User: The target is the glycine cleavage system H protein from Devosia aurantiaca.

Target sequence: MTTKFTQDHEYIRIEGSTGIVGITNYAQEQLGDIVFVELPAVGTVLKKGDEAAVVESVKAASEIYAPVSGEVVEVNSLLTDAPGTLNSDAENTGWMFKIAISEASEIEKLLDADGYAELTL

Starting antibody Fv, numbered sequentially along each chain: VH: EVKLVESGGGLVKPGGSLKLSCTASGITLTHSYVSWVRQIPEKRLEWVASINSRGTTYYPDSVKGRFTISRDNVRNILYLQMSSLRSEDTALYYCARSIRLSYWGQGTLVTVSS VL: DIVMTQAAFSNPVTLGTSASISCRSTKSILQGSLFKRLYWYLQKPGQSPQLLIYQVSFRFSGVPDRFSSSGSGTDFTLRISRVEAEDVGVYYCAQNHENMYTFGGGTKLEIK

Predicted structure:
Amino acid sequence: MTTKFTQDHEYIRIEGSTGIVGITNYAQEQLGDIVFVELPAVGTVLKKGDEAAVVESVKAASEIYAPVSGEVVEVNSLLTDAPGTLNSDAENTGWMFKIAISEASEIEKLLDADGYAELTL
Amino acid sequence: EVKLVESGGGLVKPGGSLKLSCTASGITLTHSYVSWVRQIPEKRLEWVASINSRGTTYYPDSVKGRFTISRDNVRNILYLQMSSLRSEDTALYYCARSIRLSYWGQGTLVTVSS
Amino acid sequence: DIVMTQAAFSNPVTLGTSASISCRSTKSILQGSLFKRLYWYLQKPGQSPQLLIYQVSFRFSGVPDRFSSSGSGTDFTLRISRVEAEDVGVYYCAQNHENMYTFGGGTKLEIK
């Protein structure tokens, strides 16, 4: 199981041909209290960098961009009812959506954990 | 391919009203951040309205109280209702999608003149 | 309101050389590393604006790597290396602090 990161503070956890996408703990700390999450529809086809979701905190709205190309196969409906889950557990129970990866070569261009840690210094 | 198309522009007298529409293909306007931006030819861009994914609206002082942005999520149509129009509202009106304004239409011309 | 200021014209450049376009805001638009809501757009003759750069320094999809941007606080710079004829147009900076966009007046890139 491999976790990769974008420069926009998204993570993708790779499980076979499926990626589990969310925001990093660093991102939720910078956003503050999250009050609203808009998730993509299941079946949505995304290209890398497309606007996939919206997270709104008390400070501002932020767009979440697709880390890789693929089709949305599952969304975490808990976040609709309990958006604060992103603040308490962004990287586990706060996952946002699952994507069936269509371009596996795009994964290799993402940051690993060390590269992402340097981004947040 | 993402495409935004504005319509509803035209000639209107000062004090009049117009309702602009924006439709999209290849992307939705529902539950997203969408904006109207206008441009007087050979002049600067001026933002005039936004609506976020929750339906919260934002306006600059220059149009607040006169313009209303709204969205029909079922039909995937964005609107700009303009009222009490003035000559300085004459411009090409674009719709643009996302916070970073990643996609723009070609604009619809509004002319406010006697 | 946050006013974004740009010179109306760049210094004319020879094709293949570098150009820089400056943008200054009347207020700091910093909101931590995540929310640096400073953008650059290009409007080519007869076309709608197109996004080049978002969040100060990130290139939008399809934008060549000869475009780069940097800055902080109130001062921002767009750099174009190896200027090409297709780069002709007006470059706008914009900010969206507190969900209120303001645009610079635009800088026209001229080729010698």

Model: All structures and binding outcomes discussed here are computed, not measured.

User: Is methionine in place of heavy Arg100 expected to increase affinity for the target?

Model: No; a large decrease is expected. The arginine forms a salt bridge with target Glu51, hydrogen-bonds to the backbone of target Gly49 and rests against target Tyr65. This candidate cannot be placed reliably on the target, but methionine has neither the charge nor the hydrogen-bond donors, which probably explains the loss.

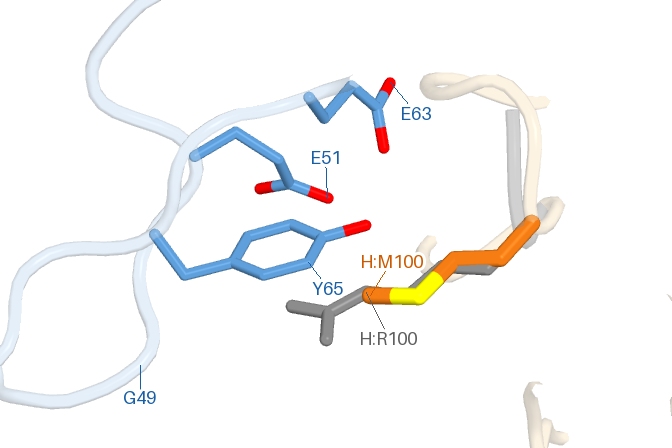
Methionine in place of heavy Arg100, overlaid on the earlier pose, with the old side chain gray, the new one orange and target Gly49, Glu51, Glu63 and Tyr65 blue. Here and below, any dashes link polar atoms that lie close in one sampled model; the text counts only contacts that most of the models share.

User: Does a candidate with alanine in place of heavy Ser53 and asparagine in place of heavy Ser98 bind tighter or looser than the parent sequence?

Model: Tighter, by prediction. Heavy Ser53 only grazes the target, whereas alanine packs against target Phe36 and Val54 and makes a backbone hydrogen bond to target Glu56. The asparagine trades serine's contacts with target Glu51 for packing against target Glu63, and the salt bridge of heavy Arg100 moves from target Glu51 to Asp8. A better nonpolar fit may help, but neither mutation can be credited alone. Both enter the parent sequence.

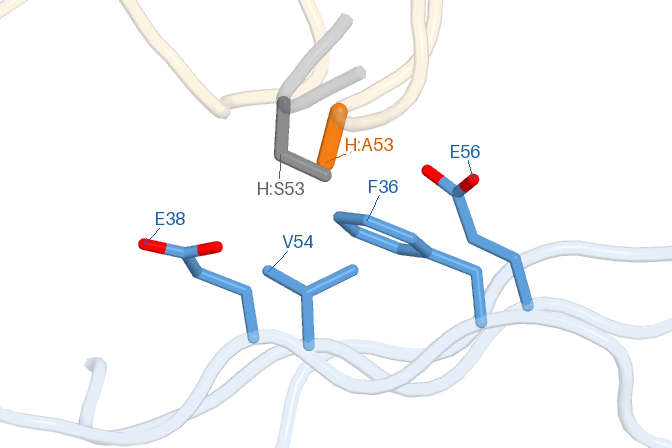
Alanine in place of heavy Ser53, with target Phe36, Glu38, Val54 and Glu56.

User: What is your verdict on threonine in place of heavy Ile99: a help, a hindrance or neither?

Model: A large predicted help. Isoleucine lies against target Ala61, Ser62 and Glu63, with a backbone hydrogen bond to that glutamate. Threonine keeps this bond and most of the packing, and adds a side-chain hydrogen bond to the same glutamate. Heavy Asn98 also gains a bond to target Glu51, and light Arg37 one to target Ser62. A small hydroxyl-bearing residue seems to suit this acidic spot, and it is carried forward.

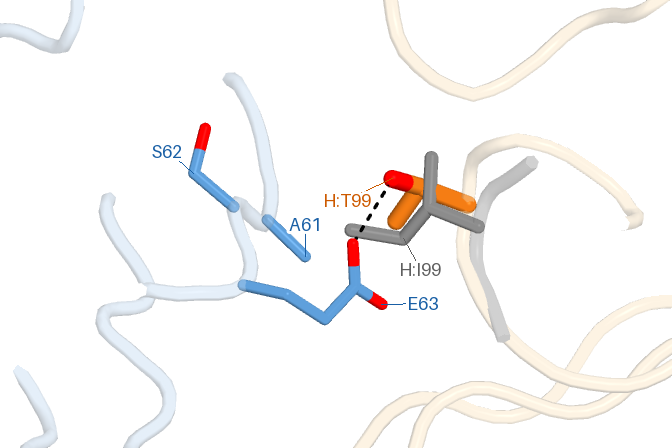
Threonine in place of heavy Ile99, with target Ala61, Ser62 and Glu63.

User: Should phenylalanine in place of heavy His31 raise affinity?

Model: No; a large drop is expected. Both rings lie against target Glu38, so the local contacts do not explain it, although polar histidine may be the better neighbour for a carboxylate. Elsewhere, light Leu34 takes over contacts with target His9 and Ala27 from light Phe35. The histidine stays.

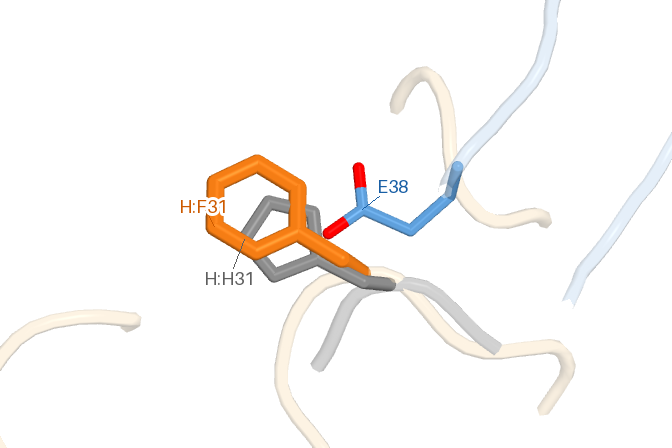
Phenylalanine in place of heavy His31, with target Glu38.

User: Is binding tighter or looser with leucine in place of heavy Tyr33 and aspartate in place of heavy Asn98?

Model: Much looser, as modelled. The tyrosine rests on target Ala61, while leucine merely brushes target Glu63. The asparagine hydrogen-bonds to target Glu51, while aspartate puts a negative charge beside that acid. Repulsion and lost packing could both contribute, and neither mutation is kept.

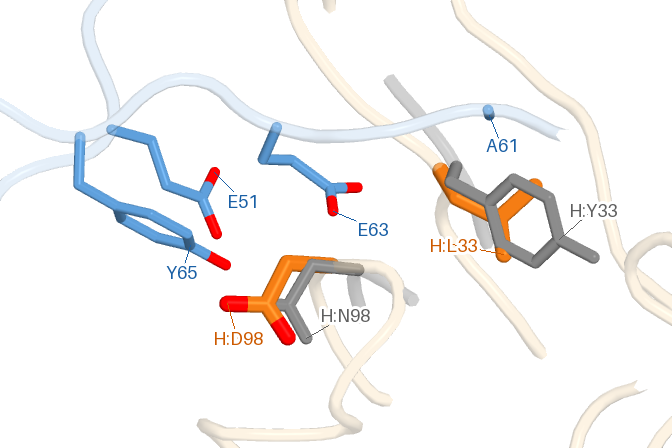
Aspartate in place of heavy Asn98 and leucine in place of heavy Tyr33, with target Glu51, Ala61, Glu63 and Tyr65.

User: Do tyrosine in place of heavy Ala53 and tryptophan in place of light Lys36 help or hinder?

Model: Neither, really; predicted binding is about the same. Tyrosine keeps alanine's contacts, reaches target Ala61 and hydrogen-bonds to target Glu63, but heavy His31 loses its contact with target Glu38. The lysine only skims target Leu119 and Leu121, and tryptophan finds no lasting partner. Extra contacts need not bring a gain, and the parent sequence stands.

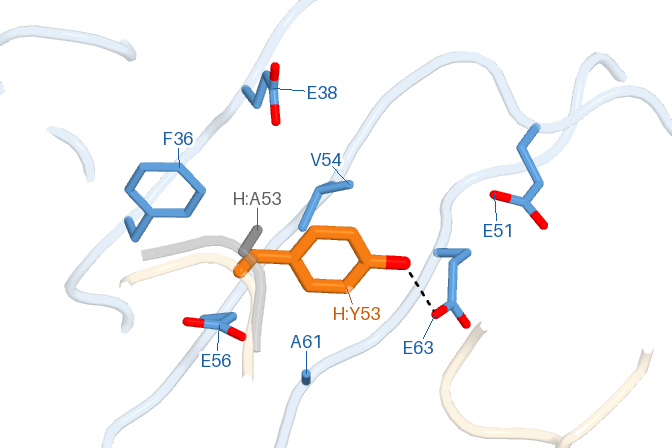
Tyrosine in place of heavy Ala53, with target Phe36, Glu38, Glu51, Val54, Glu56, Ala61 and Glu63.

User: Are glutamate in place of light Leu34 and histidine in place of light Phe35 expected to increase affinity?

Model: No; a large decrease is expected. The leucine touches target Gln30 and Ala60, and the phenylalanine nestles among target His9, Ala27, Gln30 and Leu31. No dependable structure emerges for this candidate, so its contacts are unknown. This partly nonpolar patch plausibly disfavors such a polar pair, and both mutations are dropped.

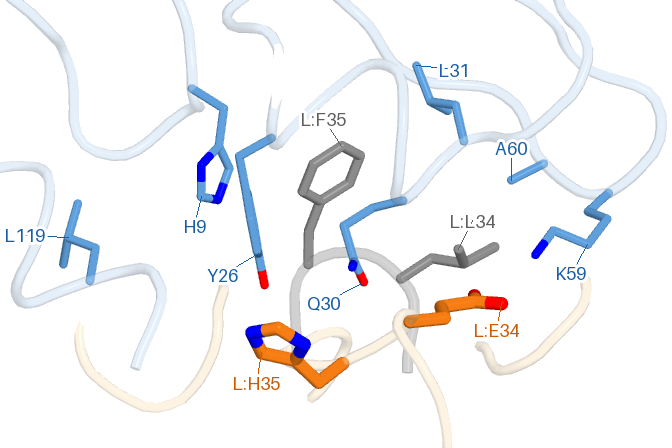
Histidine in place of light Phe35 and glutamate in place of light Leu34, overlaid on the earlier pose, with target residues including His9, Gln30, Leu31 and Ala60.

User: Does phenylalanine in place of light Asn99 give a tighter or a looser binder?

Model: A looser one, by prediction. Asparagine hydrogen-bonds to the backbone of target Lys59. Phenylalanine instead lies along target Lys59, Ala60 and Ala61, and heavy Arg54 loses its backbone bond to target Glu56. The added packing apparently fails to repay the lost bonds, so asparagine remains.

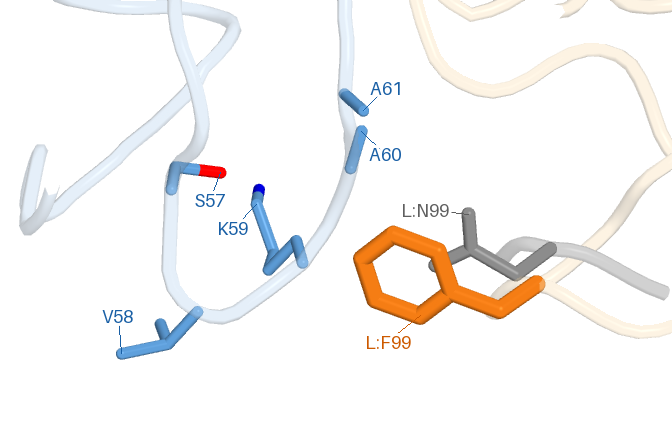
Phenylalanine in place of light Asn99, with target Ser57 through Ala61.

User: How do you judge valine in place of heavy Ile27 together with lysine in place of heavy Arg100?

Model: A predicted hindrance, so neither is kept. The isoleucine has only a glancing contact with target Glu51, and valine has no steady one. Lysine preserves arginine's salt bridge with target Asp8, but hydrogen-bonds to target Tyr65 instead of packing against it. These modest differences do not reveal which mutation is responsible.

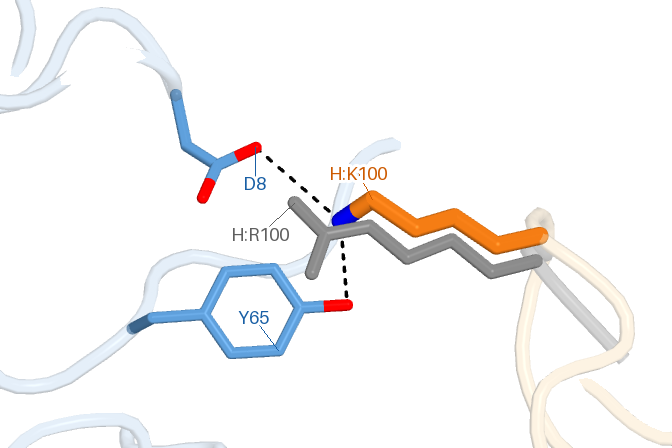
Lysine in place of heavy Arg100, with target Asp8 and Tyr65.

User: Should affinity rise with lysine in place of heavy Arg100 and tyrosine in place of light Leu34?

Model: No; essentially no change is expected, and the parent sequence stays. Here lysine keeps both the bridge to target Asp8 and the packing against target Tyr65, adding a hydrogen bond to the latter. Tyrosine retains leucine's contact with target Gln30 but not Ala60. Lysine thus looks tolerable, which casts suspicion on the previous candidate's valine, unless the tyrosine is compensating.

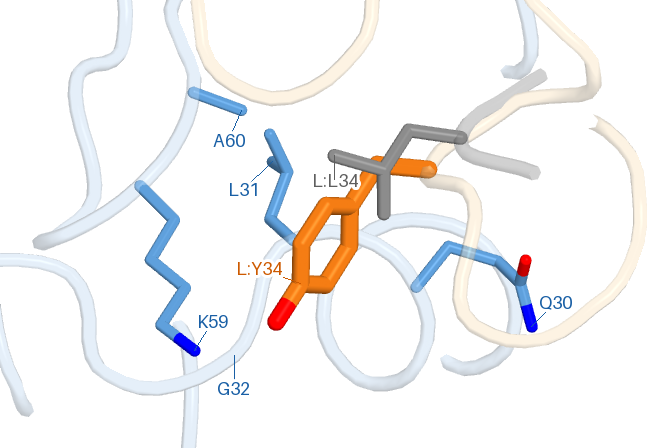
Tyrosine in place of light Leu34, with target Gln30, Leu31, Gly32, Lys59 and Ala60.

User: Is the candidate with histidine in place of heavy Thr99 and threonine in place of light Phe58 tighter or looser?

Model: Far looser, as computed, and it is set aside. In the parent sequence, heavy Thr99 bonds to target Glu63 through both backbone and side chain, while light Phe58 touches target Gln7 and Leu119. The candidate's placement is too uncertain to read. Histidine may be too bulky, though losing the phenyl ring could also matter.

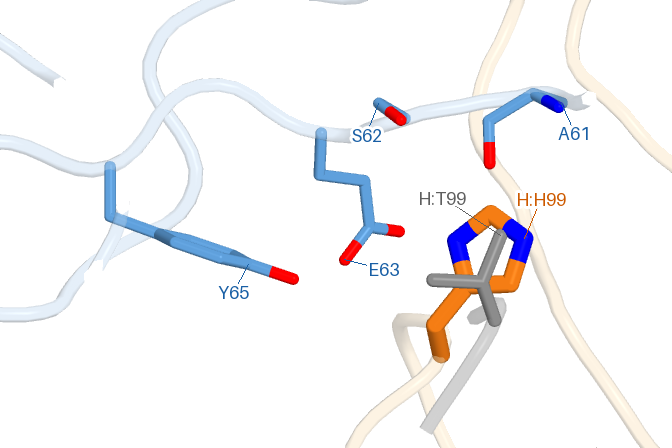
Histidine in place of heavy Thr99, with target Ala61, Ser62, Glu63 and Tyr65.

User: And histidine in place of heavy Thr99 with glutamine in place of light Phe58: help, hindrance or neither?

Model: A large predicted hindrance, and again neither is kept. The antibody sits differently on the target. Histidine still hydrogen-bonds to target Glu63, but lacks threonine's backbone bond and touches target Val54 instead of Ala61. Glutamine holds none of phenylalanine's contacts. Histidine is the shared suspect, although both candidates also remove light Phe58.

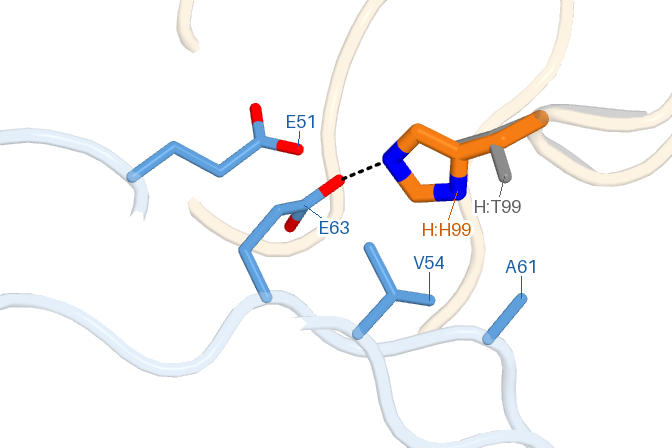
Histidine in place of heavy Thr99, with the old binder overlaid on the new pose, beside target Glu51, Val54, Ala61 and Glu63.

User: Is higher affinity expected from serine in place of heavy Tyr33 and histidine in place of light Tyr54?

Model: No; a steep fall is expected. Serine gives up the packing against target Ala61, and heavy Thr99 loses that contact too, as in the candidate with heavy Leu33. Heavy Tyr33 may therefore help position the threonine. Light Tyr54, a framework residue, hydrogen-bonds to target Gln7, whereas histidine hardly reaches target Asp8. Either loss could matter, and both tyrosines stay.

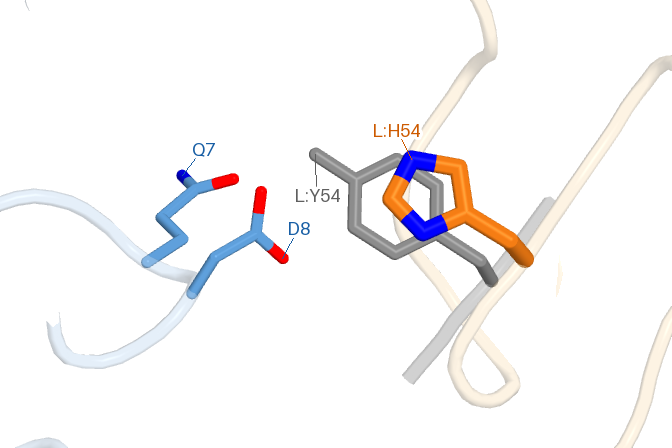
Histidine in place of light Tyr54, with target Gln7 and Asp8.

User: With valine in place of heavy Thr99 and glutamate in place of light Leu34, is binding tighter or looser?

Model: Much looser, by prediction, so the parent sequence holds. There is no trustworthy structure to inspect. Valine resembles threonine in shape but lacks the hydroxyl that bonds to target Glu63, and glutamate puts a charge where leucine meets target Gln30 and Ala60. Both are plausible causes.

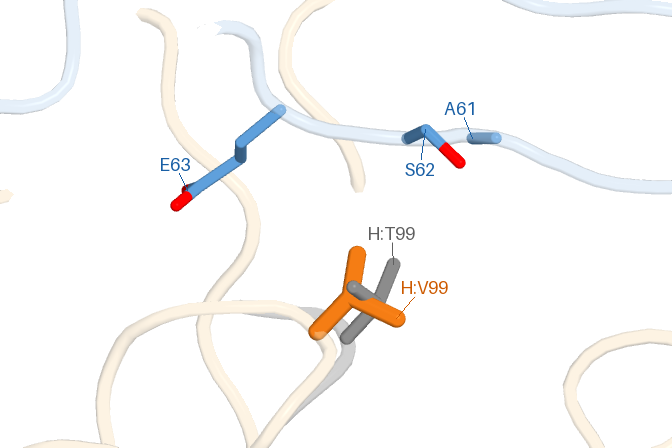
Valine in place of heavy Thr99, with target Ala61, Ser62 and Glu63.

User: What is your verdict on isoleucine in place of light Phe58?

Model: Neither help nor hindrance is predicted, and it is not adopted. Isoleucine keeps phenylalanine's contact with target Gln7 and loses target Leu119, while light Tyr54 gains packing against target Asp8. The ring seems dispensable. That adds suspicion to heavy His99 in the earlier pairs, though their polar replacements for light Phe58 could carry their own cost.

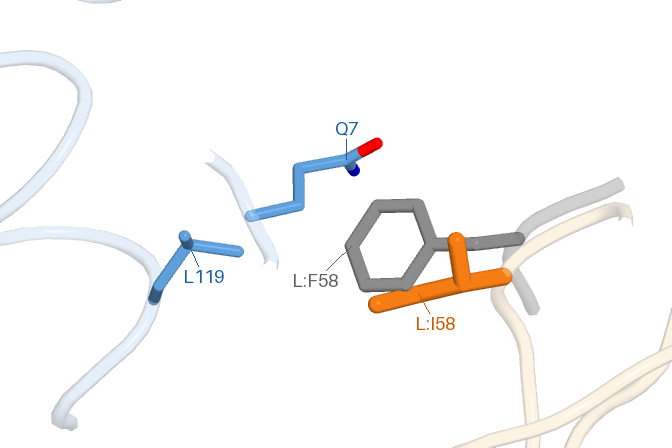
Isoleucine in place of light Phe58, with target Gln7 and Leu119.

User: Are leucine in place of heavy Asn52 and proline in place of light Leu34 expected to increase affinity?

Model: Yes, an increase is expected, and both are carried forward. Heavy Leu52 keeps asparagine's packing against target Glu56 and extends to target Ala61. Light Pro34 keeps the contacts with target Gln30 and Ala60 and adds target Leu31, while light Phe35 gains a backbone hydrogen bond to target Gln30. Broader nonpolar contact and a stiffer loop may both help, but their shares cannot be separated.

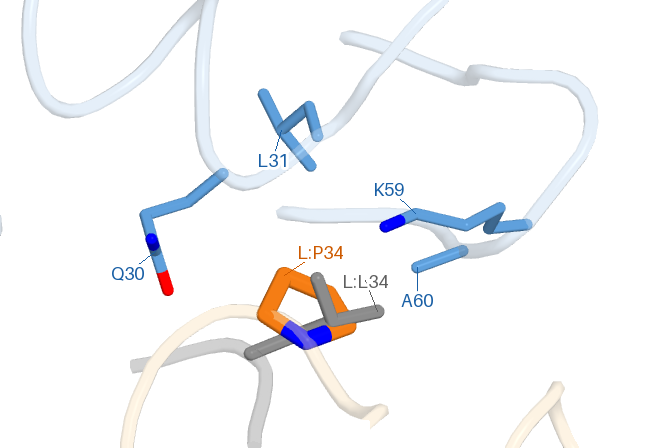
Proline in place of light Leu34, with target Gln30, Leu31, Lys59 and Ala60.

User: Which design is best overall, and what does this target want from a binder?

Model: The best carries heavy Leu52, Ala53, Asn98 and Thr99 with light Pro34, and is predicted to bind far better than the starting antibody.

Its sequence: VH: EVKLVESGGGLVKPGGSLKLSCTASGITLTHSYVSWVRQIPEKRLEWVASILARGTTYYPDSVKGRFTISRDNVRNILYLQMSSLRSEDTALYYCARNTRLSYWGQGTLVTVSS VL: DIVMTQAAFSNPVTLGTSASISCRSTKSILQGSPFKRLYWYLQKPGQSPQLLIYQVSFRFSGVPDRFSSSGSGTDFTLRISRVEAEDVGVYYCAQNHENMYTFGGGTKLEIK

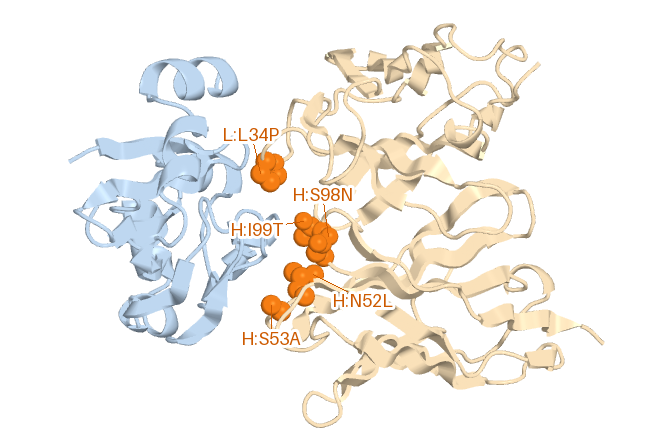
The whole final complex, with the target pale blue, the binder pale orange and the side chains that differ from the start as orange spheres.

The predictions favor hydrogen-bond donors and positive charges facing the target's acids. Heavy Thr99, small and polar against target Glu63, is the only gain isolated to a single mutation. Around it, heavy Arg97 and Asn98 meet target Glu51, heavy Arg100 meets target Asp8, and heavy Arg54 meets target Glu56.

They also favor uncharged packing: heavy Tyr33 and Leu52 on target Ala61, heavy Ala53 on target Val54, and light Pro34 and Phe35 on the target helix around Gln30 and Leu31. Light Tyr54 supplies a hydrogen bond to target Gln7, and light position 58 accepts phenylalanine or isoleucine.

They disfavor methionine at heavy 100, and phenylalanine in place of polar heavy His31 or light Asn99. On the weaker evidence of paired mutations, they also argue against acids at heavy 98 or light 34, smaller residues at heavy 33, and histidine or valine at heavy 99.